# Shaping a minibinder for a TetR family regulator

The target is a bacterial TetR family transcriptional regulator.

Target sequence: MATKSQRGPYSKGVARRAEILRVALEAYQTSGRQGPSLRSIAAAAGLTEAGVLHYFGSKDELLVEVLVARDREYAAAHDLTTLDGIWSALAHTTRTPGLIKLFVDMTAAAADPAHPAHAFMRRRTRALLGLIENITGPGHAWQGRILLAAAEGLQIQWLRDPSTDIVGDLRRLAAGLGLPVDD

Starting binder sequence: MKKEKDDEAEKFYEELKELIRELMRVIKKGGSDEEVKELKRKAVRLLFLLELMIDDAEEIIKVFKKLIK

Predicted structure:
């Protein structure tokens, strides 16, 4: 007897969207720099590409949502009230080269105001500057902006040269800018 | 898409209500340094997630500014 456990169409659709997003994030977490194709994500979710896009609207919107999901996991796992917590989240990114590549690609795409990444990357930058200001106190807005720009640039360099010491260079930069450094 | 954001908003709202309840308890009865630190961590996390998930945060801010004018 299965009639009592059956969900309505809205509830089933929400669960399916969330499952597709989880599958996509996991695929990016386990891929190399090239990342998974939309076709491979759809296959892992048991759908066609069109089926996946039914839930997300476009590939680019799905990919922005993957980055949101990544940041949600980082926010849950790391202490965002300290620079050390932010550094630990950044250090973790080198374990997921597909997500670094996705982040770099979306950062570049965000220059286009019509691209879904535009609003997301603007909100993300504002949020991160707020975190840094909460940690360092007022009067450090430009130093926070430079630190975030350097973090983006160092991830690009890391994709070409994985020996790049992203966190070490950012700690040295923060110290050079007069921000607190927690060893 | 809008339906998924509605579910995320409800989940976020429940977490925010819990944070407010914990804050009111600490204000009324006092709290240890560790309790205050944990509340700060939860609040910072929720604010960060709110900033990431709100599609039109600038429009919401404009509405609030008009309301308090």

All structures and binding changes described here are computational predictions, not experimental observations.

## 1. What does E4D/V44F/L52F do to the starting design?

It ranks worse. The substitutions shorten an acid in binder helix 1 and add aromatic rings to helix 2. Neither version is placed reliably on the target, so contacts cannot explain the drop. The starting design remains the parent sequence, on which the next design is built.

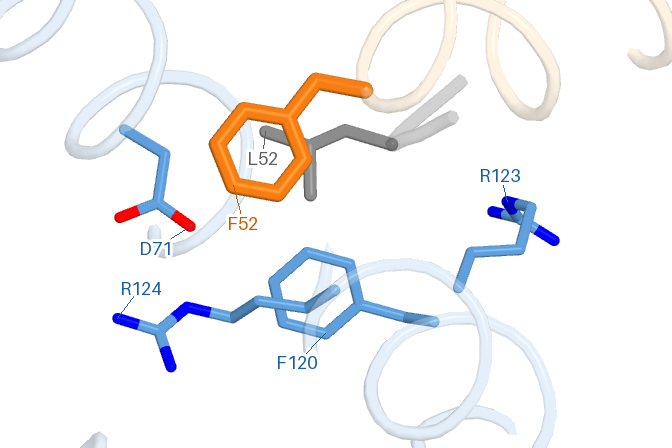
L52F near target Asp71, Phe120, Arg123 and Arg124, with the old side chain gray, the new one orange and target residues blue. In every panel, a dashed line is a polar contact in that particular model; the description keeps to bonds found in a majority of the models.

## 2. How does K3R/I54A compare?

Predicted binding is essentially unchanged. The new loop residues Arg3 and Ala54 only graze target Val14 and Arg123, respectively, which suggests little grip. Neither is kept.

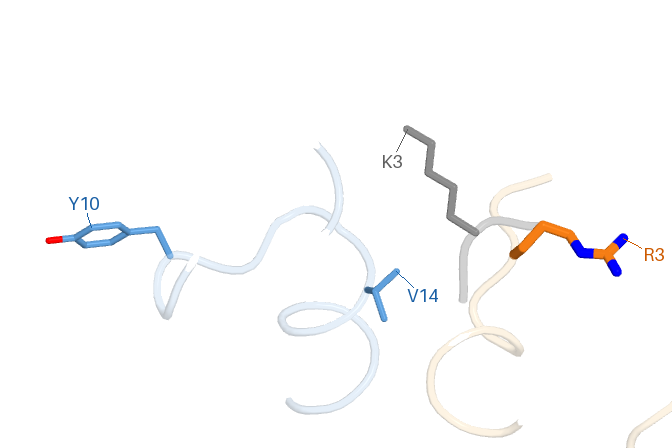
K3R with target Tyr10 and Val14.

## 3. What comes of V44T/L49N/I61N?

This set is expected to help, and becomes the parent sequence. The previously unsettled binder now rests Thr44 of helix 2 against target Leu80 and Thr81, while Asn49 brushes target Arg72 and Ala75. Asn61, in helix 3, makes no lasting contact. Trading greasy side chains for polar ones may favor a single orientation, though their individual effects are unknown.

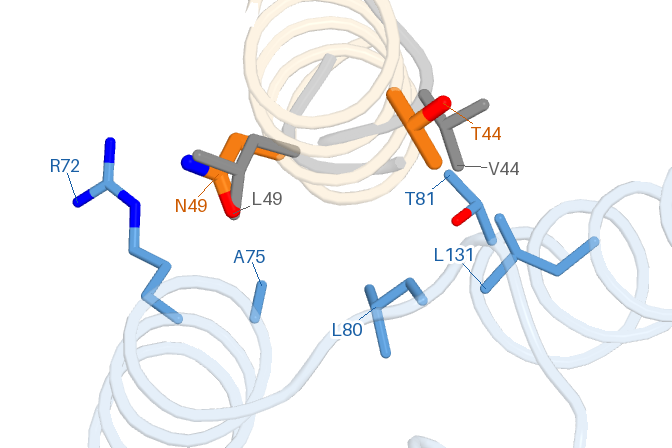
V44T and L49N with target Arg72, Ala75, Leu80, Thr81 and Leu131.

## 4. What happens with D55W?

Predicted binding is reduced, so Asp55 stays. This binder loop residue forms a salt bridge with target Arg123, whereas tryptophan finds no stable partner. Binder Lys5 also loses its bridge to target Glu65. New contacts, from binder Lys3 to target Tyr10 and binder Glu51 to target Arg126, apparently fail to compensate. An acid probably suits this arginine-rich patch better than a bulky ring.

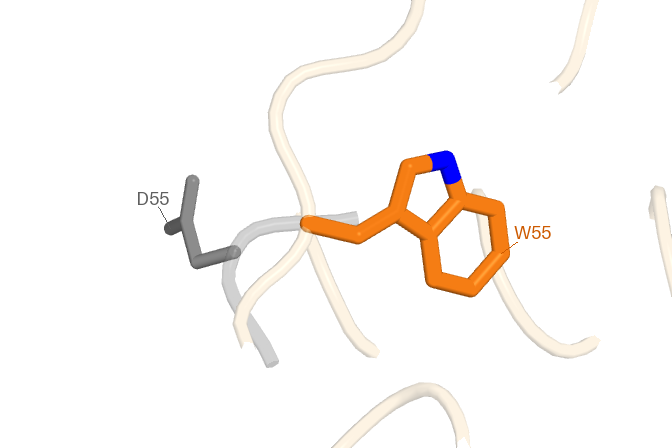
D55W, with the old binder laid onto the new pose and no target residue near enough to draw.

## 5. How does E51R/M53Y fare?

It ranks better, and both helix 2 substitutions are kept. Met53 only skimmed target Arg72 and Arg123; Tyr53 lies against Val68 and Arg72 and hydrogen-bonds to the latter. That plausibly outweighs two apparent costs: Arg51, still touching target Ala127, brings positive charge near target Arg126, and binder Asp55 loses its bridge to Arg123.

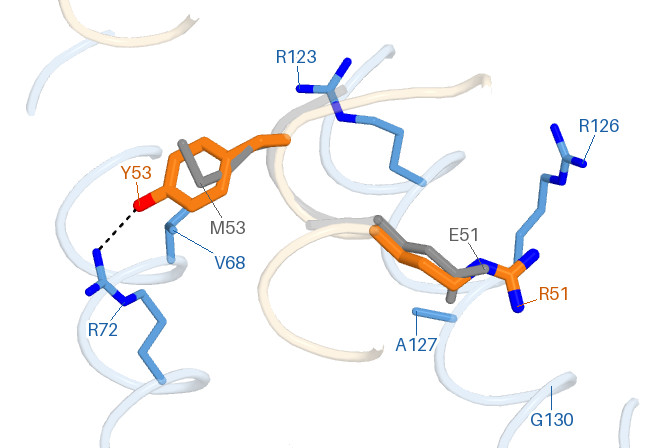
E51R and M53Y with target Val68, Arg72, Arg123, Arg126, Ala127 and Gly130.

## 6. What about L46T?

Predicted binding is improved, and Thr46 joins the parent sequence. Neither leucine nor threonine at this helix 2 position holds a contact with the target. Binder Glu4 newly meets target Arg17, so the benefit may be an indirect shift in how the binder sits.

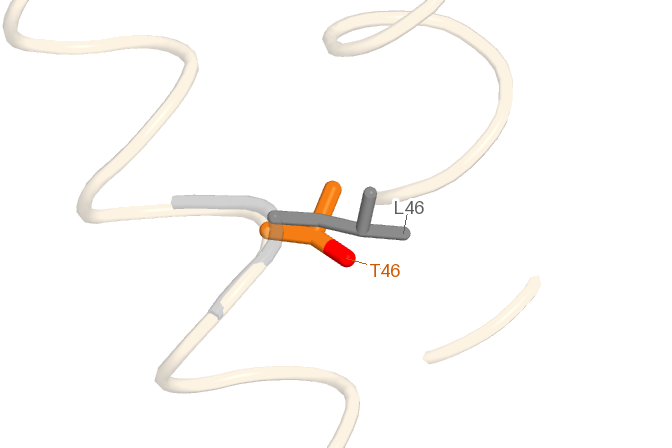
L46T, with no target residue near enough to draw.

## 7. Where does Y53F/I54F lead?

The pair is predicted to be very harmful and is dropped. Lacking tyrosine's hydroxyl, Phe53 loses the hydrogen bond to target Arg72 and only grazes it, Val68 and Arg123. Phe54, like isoleucine, just brushes Arg123. Binder Lys3 and Asp7 also release target Tyr10. The missing hydroxyl is a likely cause, but it is not tested alone.

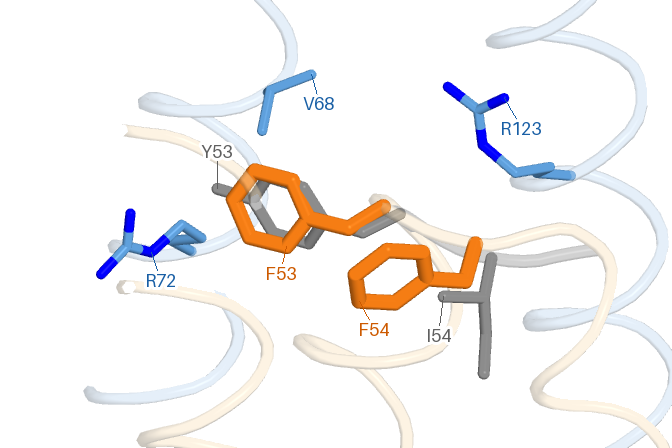
Y53F and I54F with target Val68, Arg72 and Arg123.

## 8. What is the effect of F48M/L52I/I68A?

The design ranks far worse, with no reliable placement, and is discarded. In the parent sequence, Phe48 fills a largely hydrophobic patch formed by target Asp71, Ala75, Leu80, Ala127, Leu128 and Leu131. Leu52 leans on target Arg124 and makes a backbone hydrogen bond to Arg123, while Ile68 touches target Asn134. Reshaping all three probably removes too much close packing.

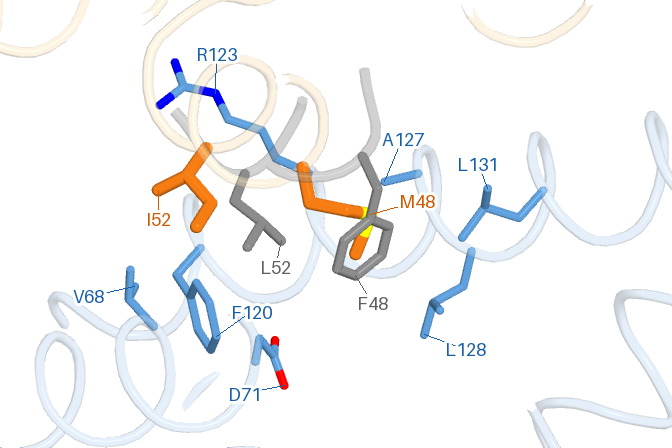
F48M and L52I with target Val68, Asp71, Phe120, Arg123, Ala127, Leu128 and Leu131.

## 9. How does K5N/F12L/R21K/R41K rank?

It ranks better, and all four substitutions carry forward. Asn5 replaces a salt bridge to target Glu65 with a hydrogen bond. Leu12 touches target Arg72 as phenylalanine did, and position 21 stays off the interface. Lys41 keeps the bridge to target Asp79 but gives up Thr81. These contacts do not readily explain the gain.

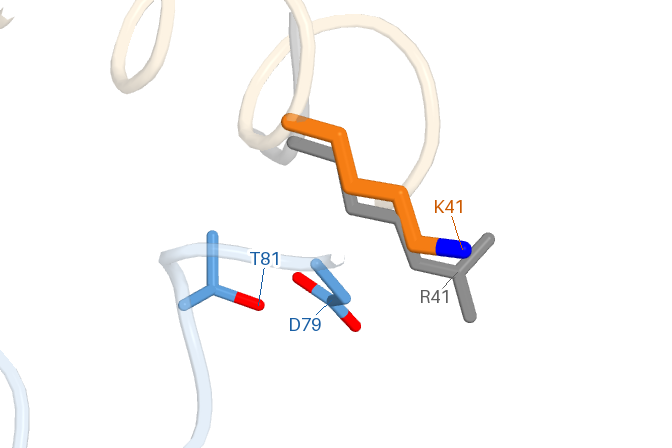
R41K with target Asp79 and Thr81.

## 10. What follows from D7H/L52G/D55S?

These substitutions are expected to hurt badly and are not kept. Before them, Asp7 hydrogen-bonds to target Tyr10 and Leu52 rests on target Arg124. Asp55 again bridges to target Arg123, with a backbone hydrogen bond to Arg126. Afterward, the binder's position is uncertain. Losing the acids and the leucine side chain could each matter, and glycine may also loosen helix 2.

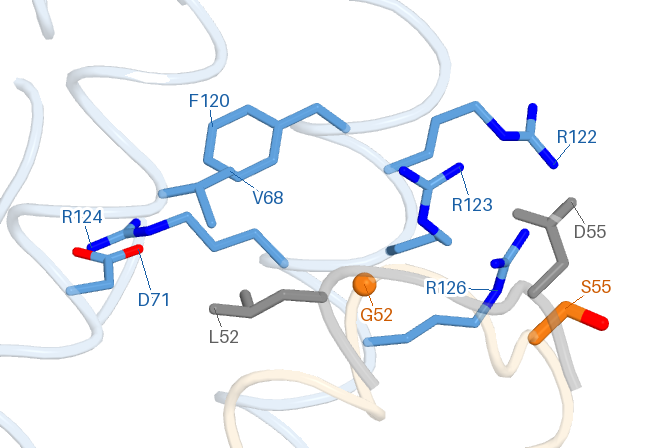
L52G and D55S with target Val68, Asp71, Phe120, Arg122, Arg123, Arg124 and Arg126.

## 11. What does N5L/K40R/L52F/F64L change?

Predicted binding is sharply reduced, so the parent sequence stands. Phe52 reaches beyond leucine's partner, target Arg124, to Val68, Asp71, Arg72, Phe120 and the backbone-bonded Arg123. However, Leu5 cannot hydrogen-bond to target Glu65, Leu64 loses a faint touch on target Asn134, and Arg40, like lysine, only skims target Thr81.

Binder Lys41, Tyr53 and Ile68 also let go of target Asp79, Val68 and Asn134, respectively. The larger ring may gain its contacts by displacing others.

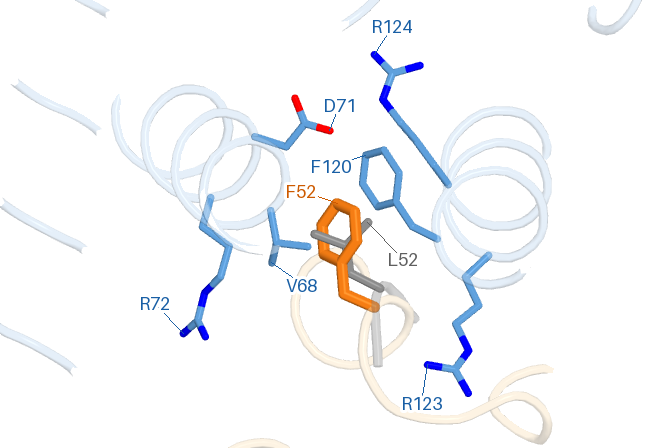
L52F with target Val68, Asp71, Arg72, Phe120, Arg123 and Arg124.

## 12. And D7E/K41R/F48Y/F64Y?

The set is predicted to be harmless but no better, and is left behind. Glu7 preserves the hydrogen bond to target Tyr10 and adds packing there, Arg41 retains the bridge to target Asp79, and Tyr64 still only brushes target Asn134. Tyr48 keeps most of phenylalanine's partners, losing target Ala75 but hydrogen-bonding to Asp71. Similar chemistry seems to do similar work.

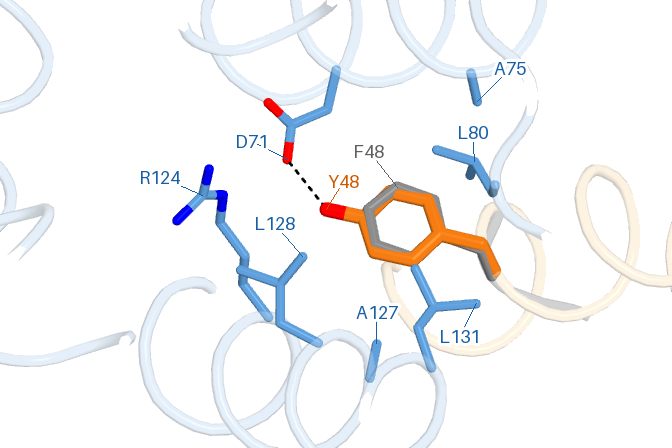
F48Y with target Asp71, Ala75, Leu80, Arg124, Ala127, Leu128 and Leu131.

## 13. How does E4P/D7I/V63A/I68L turn out?

It ranks about the same and is not adopted. Pro4 and Leu68 maintain contact with target Arg17 and Asn134, respectively, and position 63 stays off the interface. Ile7 replaces the hydrogen bond to target Tyr10 with packing, suggesting that bond is dispensable. Binder Glu8 gains target Arg72 as binder Lys3 leaves Tyr10.

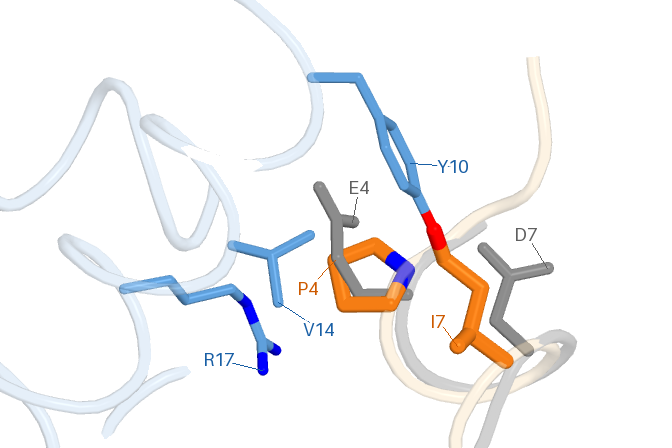
E4P and D7I with target Tyr10, Val14 and Arg17.

## 14. What does N5D/N49I do?

Predicted binding shows no clear change, and both asparagines stay. Asp5 exchanges a hydrogen bond for like-charge proximity to target Glu65, while Ile49 extends its packing from target Arg72 to Ala75. The effects may cancel, or both may be small.

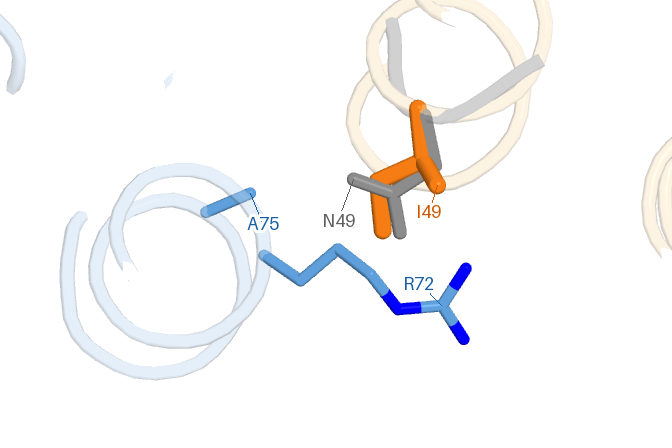
N49I with target Arg72 and Ala75.

## 15. What results from E4P/M24Q/K40I?

This combination is predicted to be helpful and becomes the parent sequence. Local contacts hardly change: Pro4 still meets target Arg17, position 24 stays off the interface, and Ile40 just grazes target Thr81. Binder Asp55 gains a salt bridge with target Arg122, a possible indirect source of the improvement.

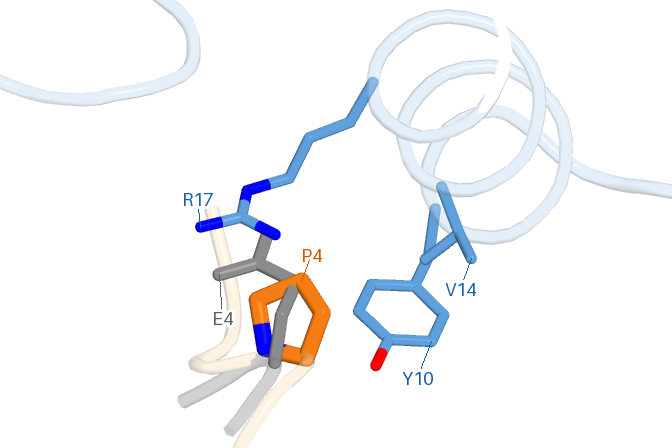
E4P with target Tyr10, Val14 and Arg17.

## 16. How does R45K/F48Y/N49W/R51P perform?

It ranks much worse and is discarded. With no dependable pose, helix 2 can no longer be seen holding target Ala75 and Ala76 through position 45, the hydrophobic patch through 48, Arg72 through 49 or Ala127 through 51. Tyr48 is tolerated in design 12, so a helix-breaking proline or a crowding tryptophan is the likelier cause.

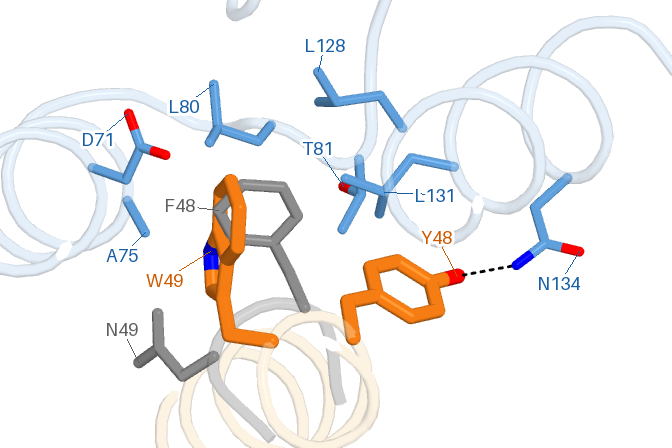
F48Y and N49W with target Asp71, Ala75, Leu80, Thr81, Leu128, Leu131 and Asn134.

## What this target wants from a binder

Design 15 is the best overall, ranking far above the start with a confidently predicted interface. It carries E4P/K5N/F12L/R21K/M24Q/K40I/R41K/V44T/L46T/L49N/E51R/M53Y/I61N.

Final binder sequence: MKKPNDDEAEKLYEELKELIKELQRVIKKGGSDEEVKELIKKATRTLFNLRLYIDDAEEINKVFKKLIK

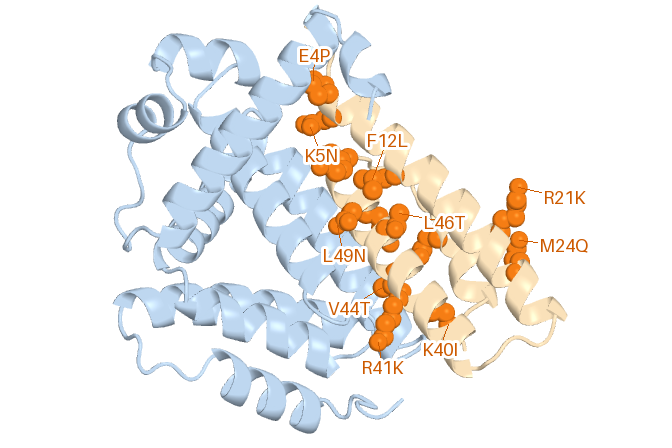
The final complex, with the target pale blue, the binder pale orange and side chains that differ from the start as orange spheres.

The predictions favor an intact helix 2 at the center of the interface. It offers an aromatic ring at 48 to the target patch around Leu80, Leu128 and Leu131, leucine at 52 to target Arg124, and tyrosine at 53 to target Val68 and Arg72. Binder Thr44, Arg45 and Asn49 add packing alongside.

Around this core, the predictions favor complementary charges: a base at binder position 41 for target Asp79 and an acid at 55 for target Arg122 and Arg126. Binder Glu8 and Lys65 also bridge to target Arg72 and Glu133, though neither is varied. Binder positions 4, 5, 7 and 68 appear more forgiving.

The predictions argue against tryptophan at 55. More tentatively, since these changes come only in combination, they discourage replacing Leu52, removing the hydroxyl of Tyr53 or putting proline into helix 2.